# Reading a nanobody interface with a KTSC domain, edit by edit

The target, a KTSC domain-containing protein from the Bacteroidota/Chlorobiota group: MDLKWQEIGFDSDNIERIAHDGQKLYVEFKKTGKGYYYEDVSYEIFVRIMNKEVYSKSEGKPSFGATFNMLVIKSGFIGEQYR

The starting binder, a nanobody (VHH): QVQLVESGGGLVQPGGSLRLSCAASGFTFEEARGYIMGWFRQAPGQGLEAVAAINYDGTRRYYADSVKGRFTISRDNSKNTLYLQMNSLRAEDTAVYYCAASAWGIPHSEDYVAYWGQGTLVTVSS

Predicted starting complex, target first:
Amino acid sequence: MDLKWQEIGFDSDNIERIAHDGQKLYVEFKKTGKGYYYEDVSYEIFVRIMNKEVYSKSEGKPSFGATFNMLVIKSGFIGEQYR
Amino acid sequence: QVQLVESGGGLVQPGGSLRLSCAASGFTFEEARGYIMGWFRQAPGQGLEAVAAINYDGTRRYYADSVKGRFTISRDNSKNTLYLQMNSLRAEDTAVYYCAASAWGIPHSEDYVAYWGQGTLVTVSS
Repeated sequence: MDLKWQEIGFDSDNIERIAHDGQKLYVEFKKTGKGYYYEDVSYEIFVRIMNKEVYSKSEGKPSFGATFNMLVIKSGFIGEQYR
Repeated sequence: QVQLVESGGGLVQPGGSLRLSCAASGFTFEEARGYIMGWFRQAPGQGLEAVAAINYDGTRRYYADSVKGRFTISRDNSKNTLYLQMNSLRAEDTAVYYCAASAWGIPHSEDYVAYWGQGTLVTVSS
């Protein structure tokens, strides 16, 4: 699988890297080092995550993790482990 | 502080039914919308097994293969309560059942459970 990964771990408390293949959102978490995909998450949502549209109170700034949580997790998408 | 309290466990004969409930306090299900609510179980001498999970509006559900067609997960967001209807019970369903709130949309691994209940024992025996 040849994904165009965005290595955001330097600026995210929760996410090491993130990618989108046109149909699925892929996320690798810092806590476990494991990777998951979220089916049917649109590319537009991926772009909004990369733009850090949602402010995180705990981080005190716009956040990849907060945006991912708001747009994907709170919308009810379920992750499937791929690695 | 968040608490998840299970009830409804007990002794039941094979082929019987039980309904488990999990009452949440310290948050409402609306406040905890970013969690997937679910059930894990642990049989004597075994590891934890993810049994079933349900997202906030019930549009996405997970069931372990071992319980598909027999168990039904549901939730009542107005009562902050999660349910597991267990039908056609078998001896191998004997376990402590735990209510769980899982982060990141990942309900099938204990690695992402943010909050656990204390458990309720289900014994299926003749």

Residues are numbered sequentially along each chain, with no antibody numbering scheme. The site centers on the target's strand residues F29, K34, Y36, Y38 and G79, bordered by F68 on a helix and by loop residues N14 and G76 to I78. The nanobody's CDR3 makes most of the starting contacts, while CDR2 meets the G76 to I78 loop. Every structure and binding effect here is computed, and none has been measured.

## 1. W104P

Binder W104, in CDR3, rests against target N14, F29 and F68, and its backbone hydrogen-bonds to target Y38. What does proline do here?

The variant is expected to be a far weaker binder, so the starting design remains the incumbent. No reliable bound arrangement emerges, which leaves the cause uncertain. Proline lacks a backbone NH and has little reach, so it may sacrifice both the hydrogen bond and the nonpolar contacts.

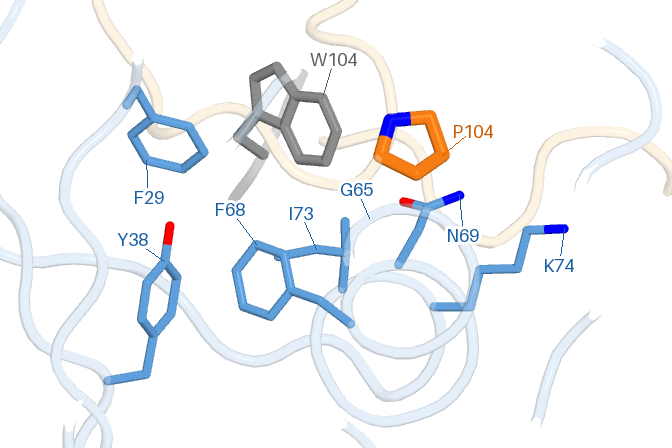
W104P laid onto the earlier pose near target F29, Y38 and F68, with the old side chain gray, the new one orange and target residues blue. Throughout, dashed lines are the polar contacts of just the one model drawn; the description keeps to bonds found in a majority of the models.

## 2. H108N

Binder H108, also in CDR3, only grazes the target strand at G79, E80 and Q81. How does asparagine compare?

It is predicted to boost binding greatly, and this variant becomes the incumbent. N108 has no lasting target contact, although binder I36 now meets target I78. The contacts hardly explain so large a gain; perhaps the bulkier ring fits poorly beside the strand.

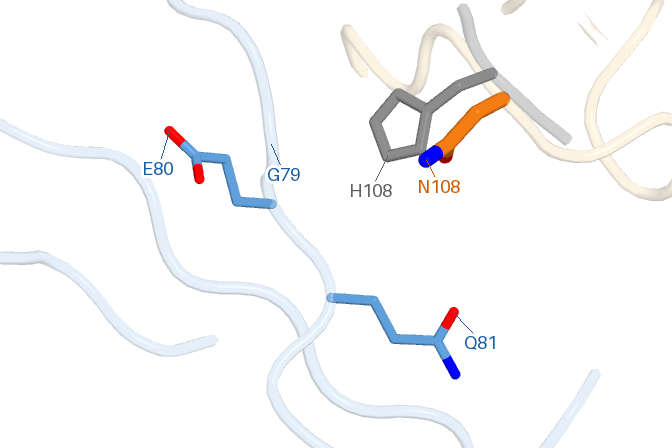
H108N beside target G79, E80 and Q81.

## 3. Y112A

In CDR3, binder Y112 lies against target F29, T32 and Y36 and hydrogen-bonds to T32. What follows from changing it to alanine?

The variant underperforms in silico and is set aside. A112 keeps no regular contact with the target. Packing is also lost between binder R33 and target K74, and between binder I106 and target F29. A methyl group is probably too small to cover the target's aromatic patch.

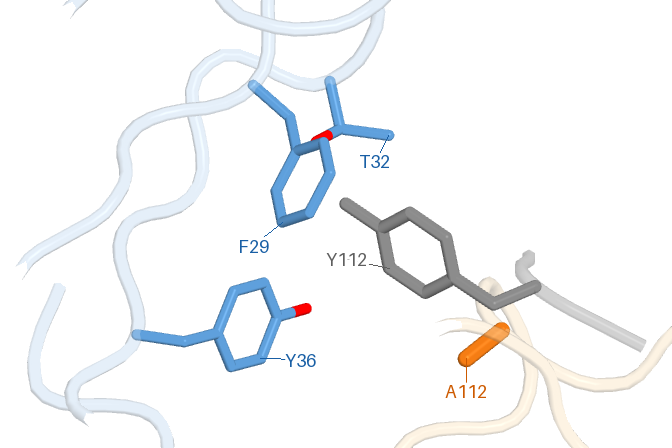
Y112A with target F29, T32 and Y36.

## 4. R33K

Binder R33, in CDR1, leans on target K74 and hydrogen-bonds to its backbone. Does lysine change anything?

The edit is predicted to be harmless but brings no gain, so R33 stays. K33 still touches target K74 without the hydrogen bond, suggesting that this bond contributes little.

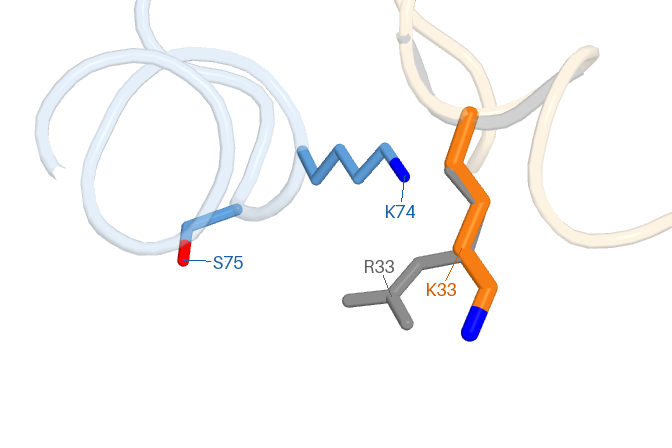
R33K near target K74 and S75.

## 5. R60M

In CDR2, binder R60 lies along target loop residues F77 and I78. How does uncharged methionine fare?

It performs about as well as the incumbent in silico and is not kept. M60 touches only target I78, and binder N55 no longer rests on target G76. Methionine's flexible chain may stand in for the nonpolar stem of arginine, whose charge appears dispensable.

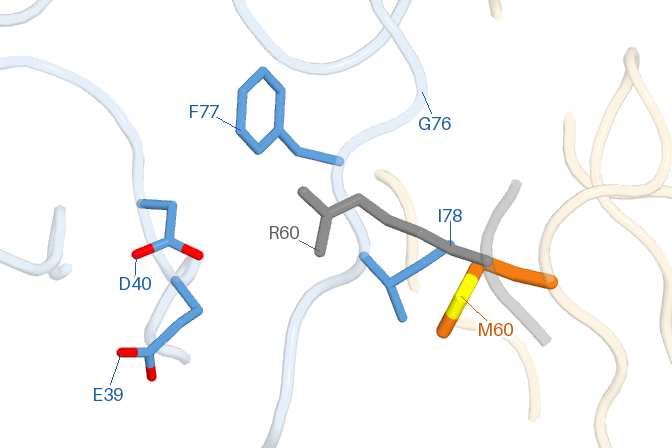
R60M among target D40, G76, F77 and I78.

## 6. P107V

Binder P107, in CDR3, sits against target I78. What happens with valine in its place?

This variant is expected to be a stronger binder and becomes the incumbent, carrying H108N+P107V. V107 touches target I78 and E80 and forms a backbone-to-backbone hydrogen bond with target G79. Binder I106 trades target F29 for G79, while binder N108 now meets target E80 and hydrogen-bonds to the backbone of Q81. Valine supplies the NH that proline lacks, which probably lets CDR3 pair more fully with the target strand.

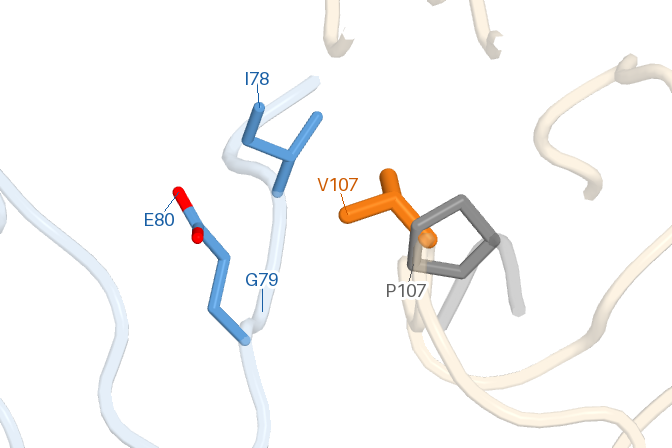
P107V alongside target I78, G79 and E80.

## 7. D111L

Binder D111, in CDR3, touches target T32 and forms a salt bridge with target K34. What is the effect of leucine, similar in shape but nonpolar?

The edit is predicted to diminish binding, so D111 stays. L111 contacts both target residues but cannot pair with the lysine's charge. Nonpolar contact seems a poor exchange for the salt bridge.

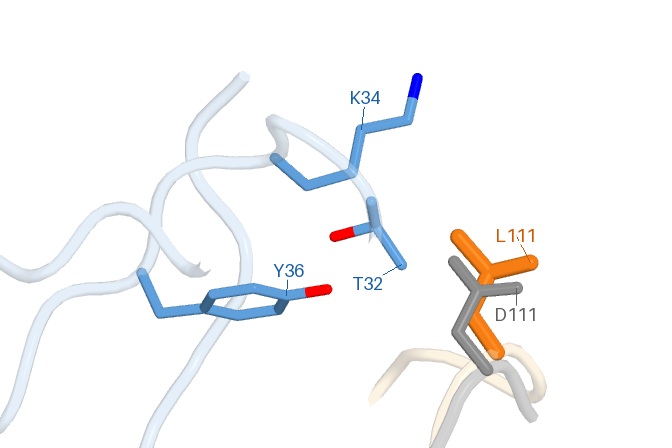
D111L with target T32, K34 and Y36.

## 8. D111E

Glutamate keeps the charge that binder D111 presents to target K34, on a longer side chain. Does the length matter?

Predicted binding is essentially unchanged, and the incumbent stands. E111 gives up the contact with target T32 but lies against K34 and retains the salt bridge. The lysine is presumably flexible enough to meet either acid.

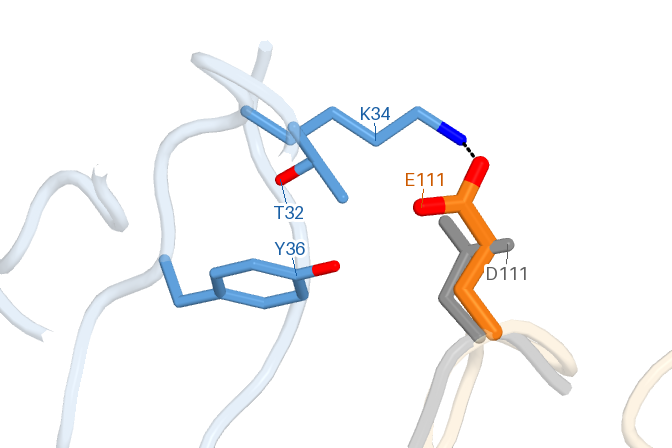
D111E near target T32, K34 and Y36.

## 9. D111G

Glycine removes the side chain with which binder D111 meets target T32 and K34, and frees the backbone. How does the design respond?

It underperforms badly in silico, and the edit is dropped. The G111 backbone hydrogen-bonds to target K31, which binder Y112 now also touches, but the salt bridge is gone. Added loop flexibility may be why the cost exceeds that of leucine.

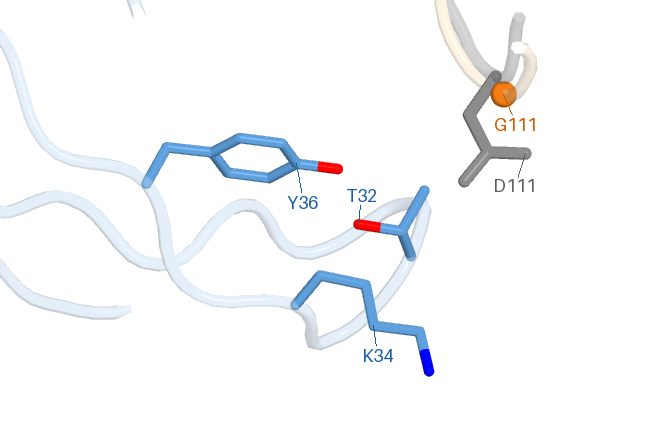
D111G beside target T32, K34 and Y36.

## 10. I36L

Binder I36, in CDR1, makes only glancing contact with target I78. What comes of moving its branch point by switching to leucine?

A weaker binder is expected, so I36 is retained. L36 does settle against target I78, so the contacts do not explain the loss. Isoleucine's shape may better support the nanobody's own loops.

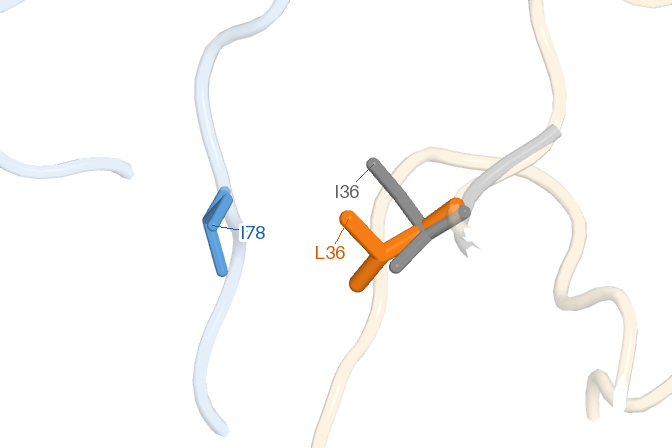
The binder's I36L edit next to target I78.

## 11. E30K

In CDR1, binder E30 forms a salt bridge with target K74. What does reversing its charge do?

The reversal is predicted to be harmless, with no benefit, and the incumbent is unchanged. K30 finds no stable partner on the target, while binder Y56 gains contact with target G76. The original bridge may be worth little, or the new contact may offset its loss.

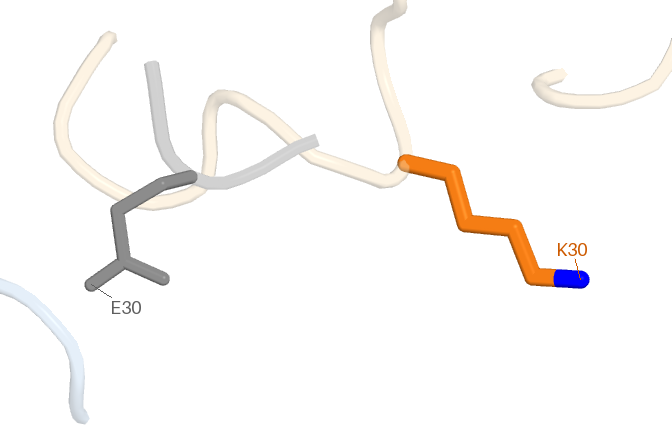
E30K with the old binder laid onto the new pose and no target residue close enough to draw.

## 12. V107Y

Binder V107 touches target I78 and E80, and its backbone pairs with target G79. How does the larger tyrosine do?

Tyrosine is predicted to be harmful, so valine stays. Y107 keeps those interactions, rests on target G79 and hydrogen-bonds to E80. Binder I106 also reaches target F29, and binder S109 reaches Q81. These gains do not account for the outcome, though fitting the ring may strain the loop.

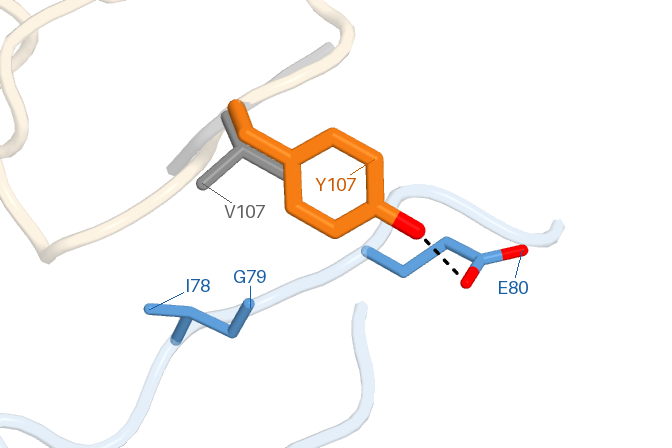
V107Y against target I78, G79 and E80.

## 13. E30R

Binder E30, the salt-bridge partner of target K74, now becomes arginine. How does this positive side chain compare with the acid?

The two come out about level in silico, and E30 remains. Like lysine, R30 holds no persistent target contact, and binder Y56 again meets target G76. Both reversals suggest that charge here matters little overall.

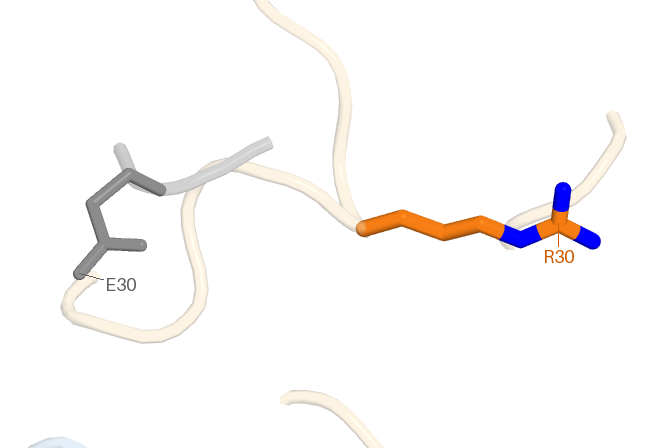
E30R with the old binder overlaid on the new pose and no target residue near enough to show.

## 14. D111Y

Tyrosine puts a large, neutral ring where binder D111 touches target T32 and pairs with K34. What is the result?

Binding is predicted to diminish sharply, and the incumbent holds. Y111 lies against target K31 and T32, with no bridge to K34. Every uncharged replacement tried here loses ground, which points to a need for negative charge, and the ring's bulk may add to the penalty.

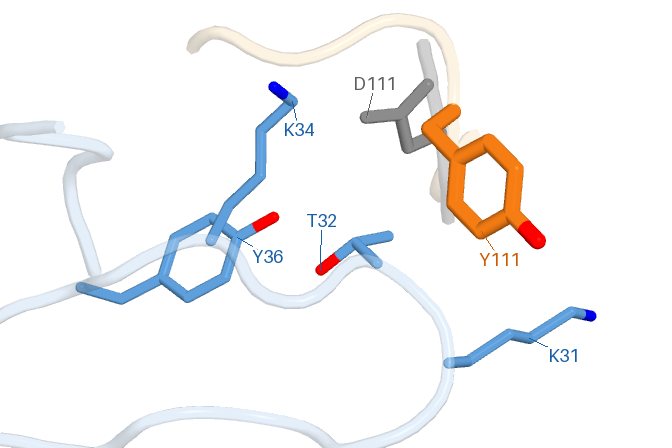
D111Y among target K31, T32, K34 and Y36.

## 15. I106T

Binder I106, in CDR3, nestles against target Y36 and G79. What does the smaller, more polar threonine do?

The variant underperforms the incumbent in silico and is not carried forward. T106 keeps only target Y36, and binder W104 loses its contact with target I73. Binder S109 gains packing and a hydrogen bond with target Y36, apparently too little to compensate. This aromatic surface probably prefers a larger, fully nonpolar partner.

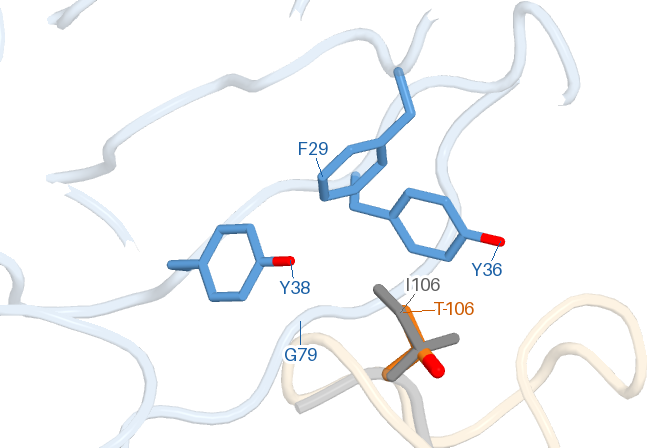
I106T with target F29, Y36, Y38 and G79.

## 16. W104L

In the incumbent, binder W104 contacts target N14, F29, F68 and I73, with a backbone hydrogen bond to Y38. What happens when leucine replaces the indole side chain?

The edit is predicted to be harmless, though it does not displace the incumbent. L104 retains target F29, I73 and the backbone bond, while binder Y112 loses its hydrogen bond to target T32. Set beside proline, this suggests that a hydrophobic side chain on an ordinary backbone is enough.

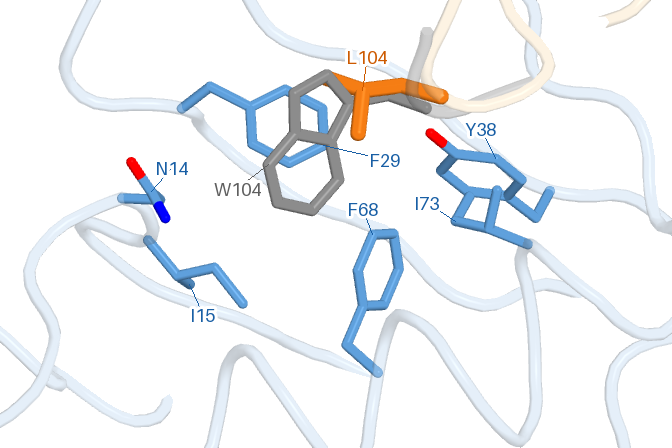
W104L amid target N14, F29, Y38, F68 and I73.

## 17. R33Y

Binder R33 hydrogen-bonds to the backbone of target K74. How does an aromatic residue fare there?

Neither a stronger nor a weaker binder is expected, and R33 is kept. Y33 merely brushes target K74. Together with the lysine variant, this implies that neither the bond nor the positive charge is important.

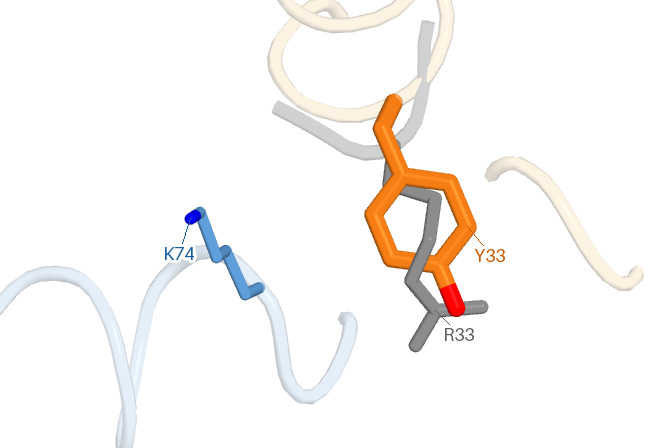
R33Y beside target K74.

## 18. N108R

Binder N108 now rests against target E80 and Q81 and hydrogen-bonds to the Q81 backbone. What does arginine do next to that glutamate?

It is predicted to be very harmful, so asparagine stays. R108 forms a salt bridge with target E80 but loses the packing and the backbone bond. Since histidine also does poorly, the position probably favors a compact residue that can lie close to the strand.

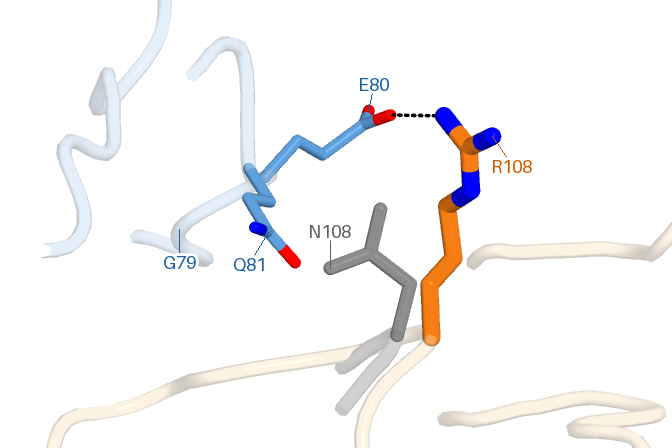
N108R alongside target G79, E80 and Q81.

## 19. Y112L

Binder Y112 covers target F29, T32 and Y36 and hydrogen-bonds to T32. How does leucine, with neither ring nor hydroxyl, compare?

This variant outperforms the incumbent in silico and replaces it. L112 keeps target F29 and Y36 while letting go of T32. Binder W104 gains target I15, and binder I106 gains target Y38. Leucine seems to supply the nonpolar bulk that alanine lacks, while perhaps letting the rest of CDR3 sit more snugly than tyrosine does.

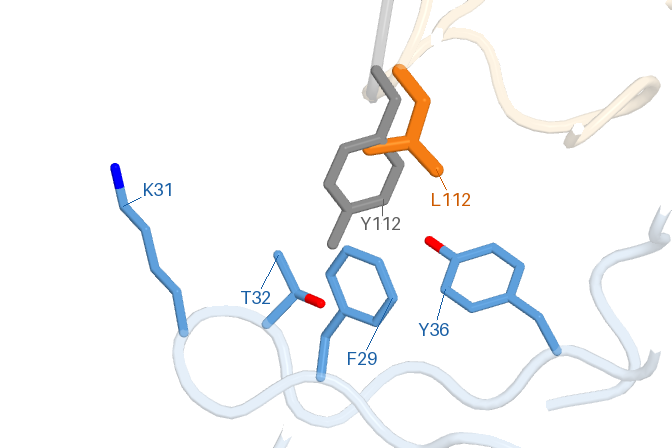
Y112L with target F29, K31, T32 and Y36.

## What this target wants from a binder

The best design overall carries H108N+P107V+Y112L and is expected to be a far stronger binder than the start.

Its sequence: QVQLVESGGGLVQPGGSLRLSCAASGFTFEEARGYIMGWFRQAPGQGLEAVAAINYDGTRRYYADSVKGRFTISRDNSKNTLYLQMNSLRAEDTAVYYCAASAWGIVNSEDLVAYWGQGTLVTVSS

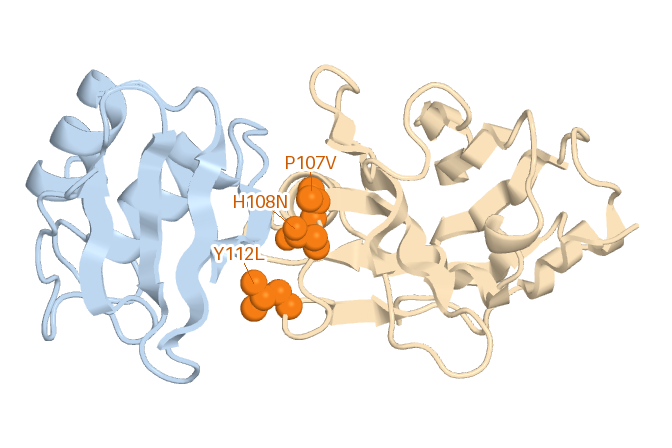
The whole final complex, with the target pale blue, the binder pale orange and side chains that differ from the start as orange spheres.

The predictions favor an interface carried by CDR3, with hydrophobic side chains over target F29, Y36 and their neighbors. On the binder, that means tryptophan or leucine at 104, isoleucine over threonine at 106, and leucine over tyrosine or alanine at 112.

Along the target strand from G79 to Q81, they favor backbone pairing through binder G105 and V107, followed by a compact asparagine at 108. They also favor an acid at binder position 111, either aspartate or glutamate, facing target K34. Outside CDR3, binder positions 30, 33 and 60 tolerate the edits tried, while 36 does better with isoleucine than leucine.

The predictions argue against proline at binder positions 104 and 107, tyrosine at 107, histidine or arginine at 108, and loss of the negative charge at 111. Extra contacts alone are an unreliable guide, since a new hydrogen bond or salt bridge can accompany weaker predicted binding.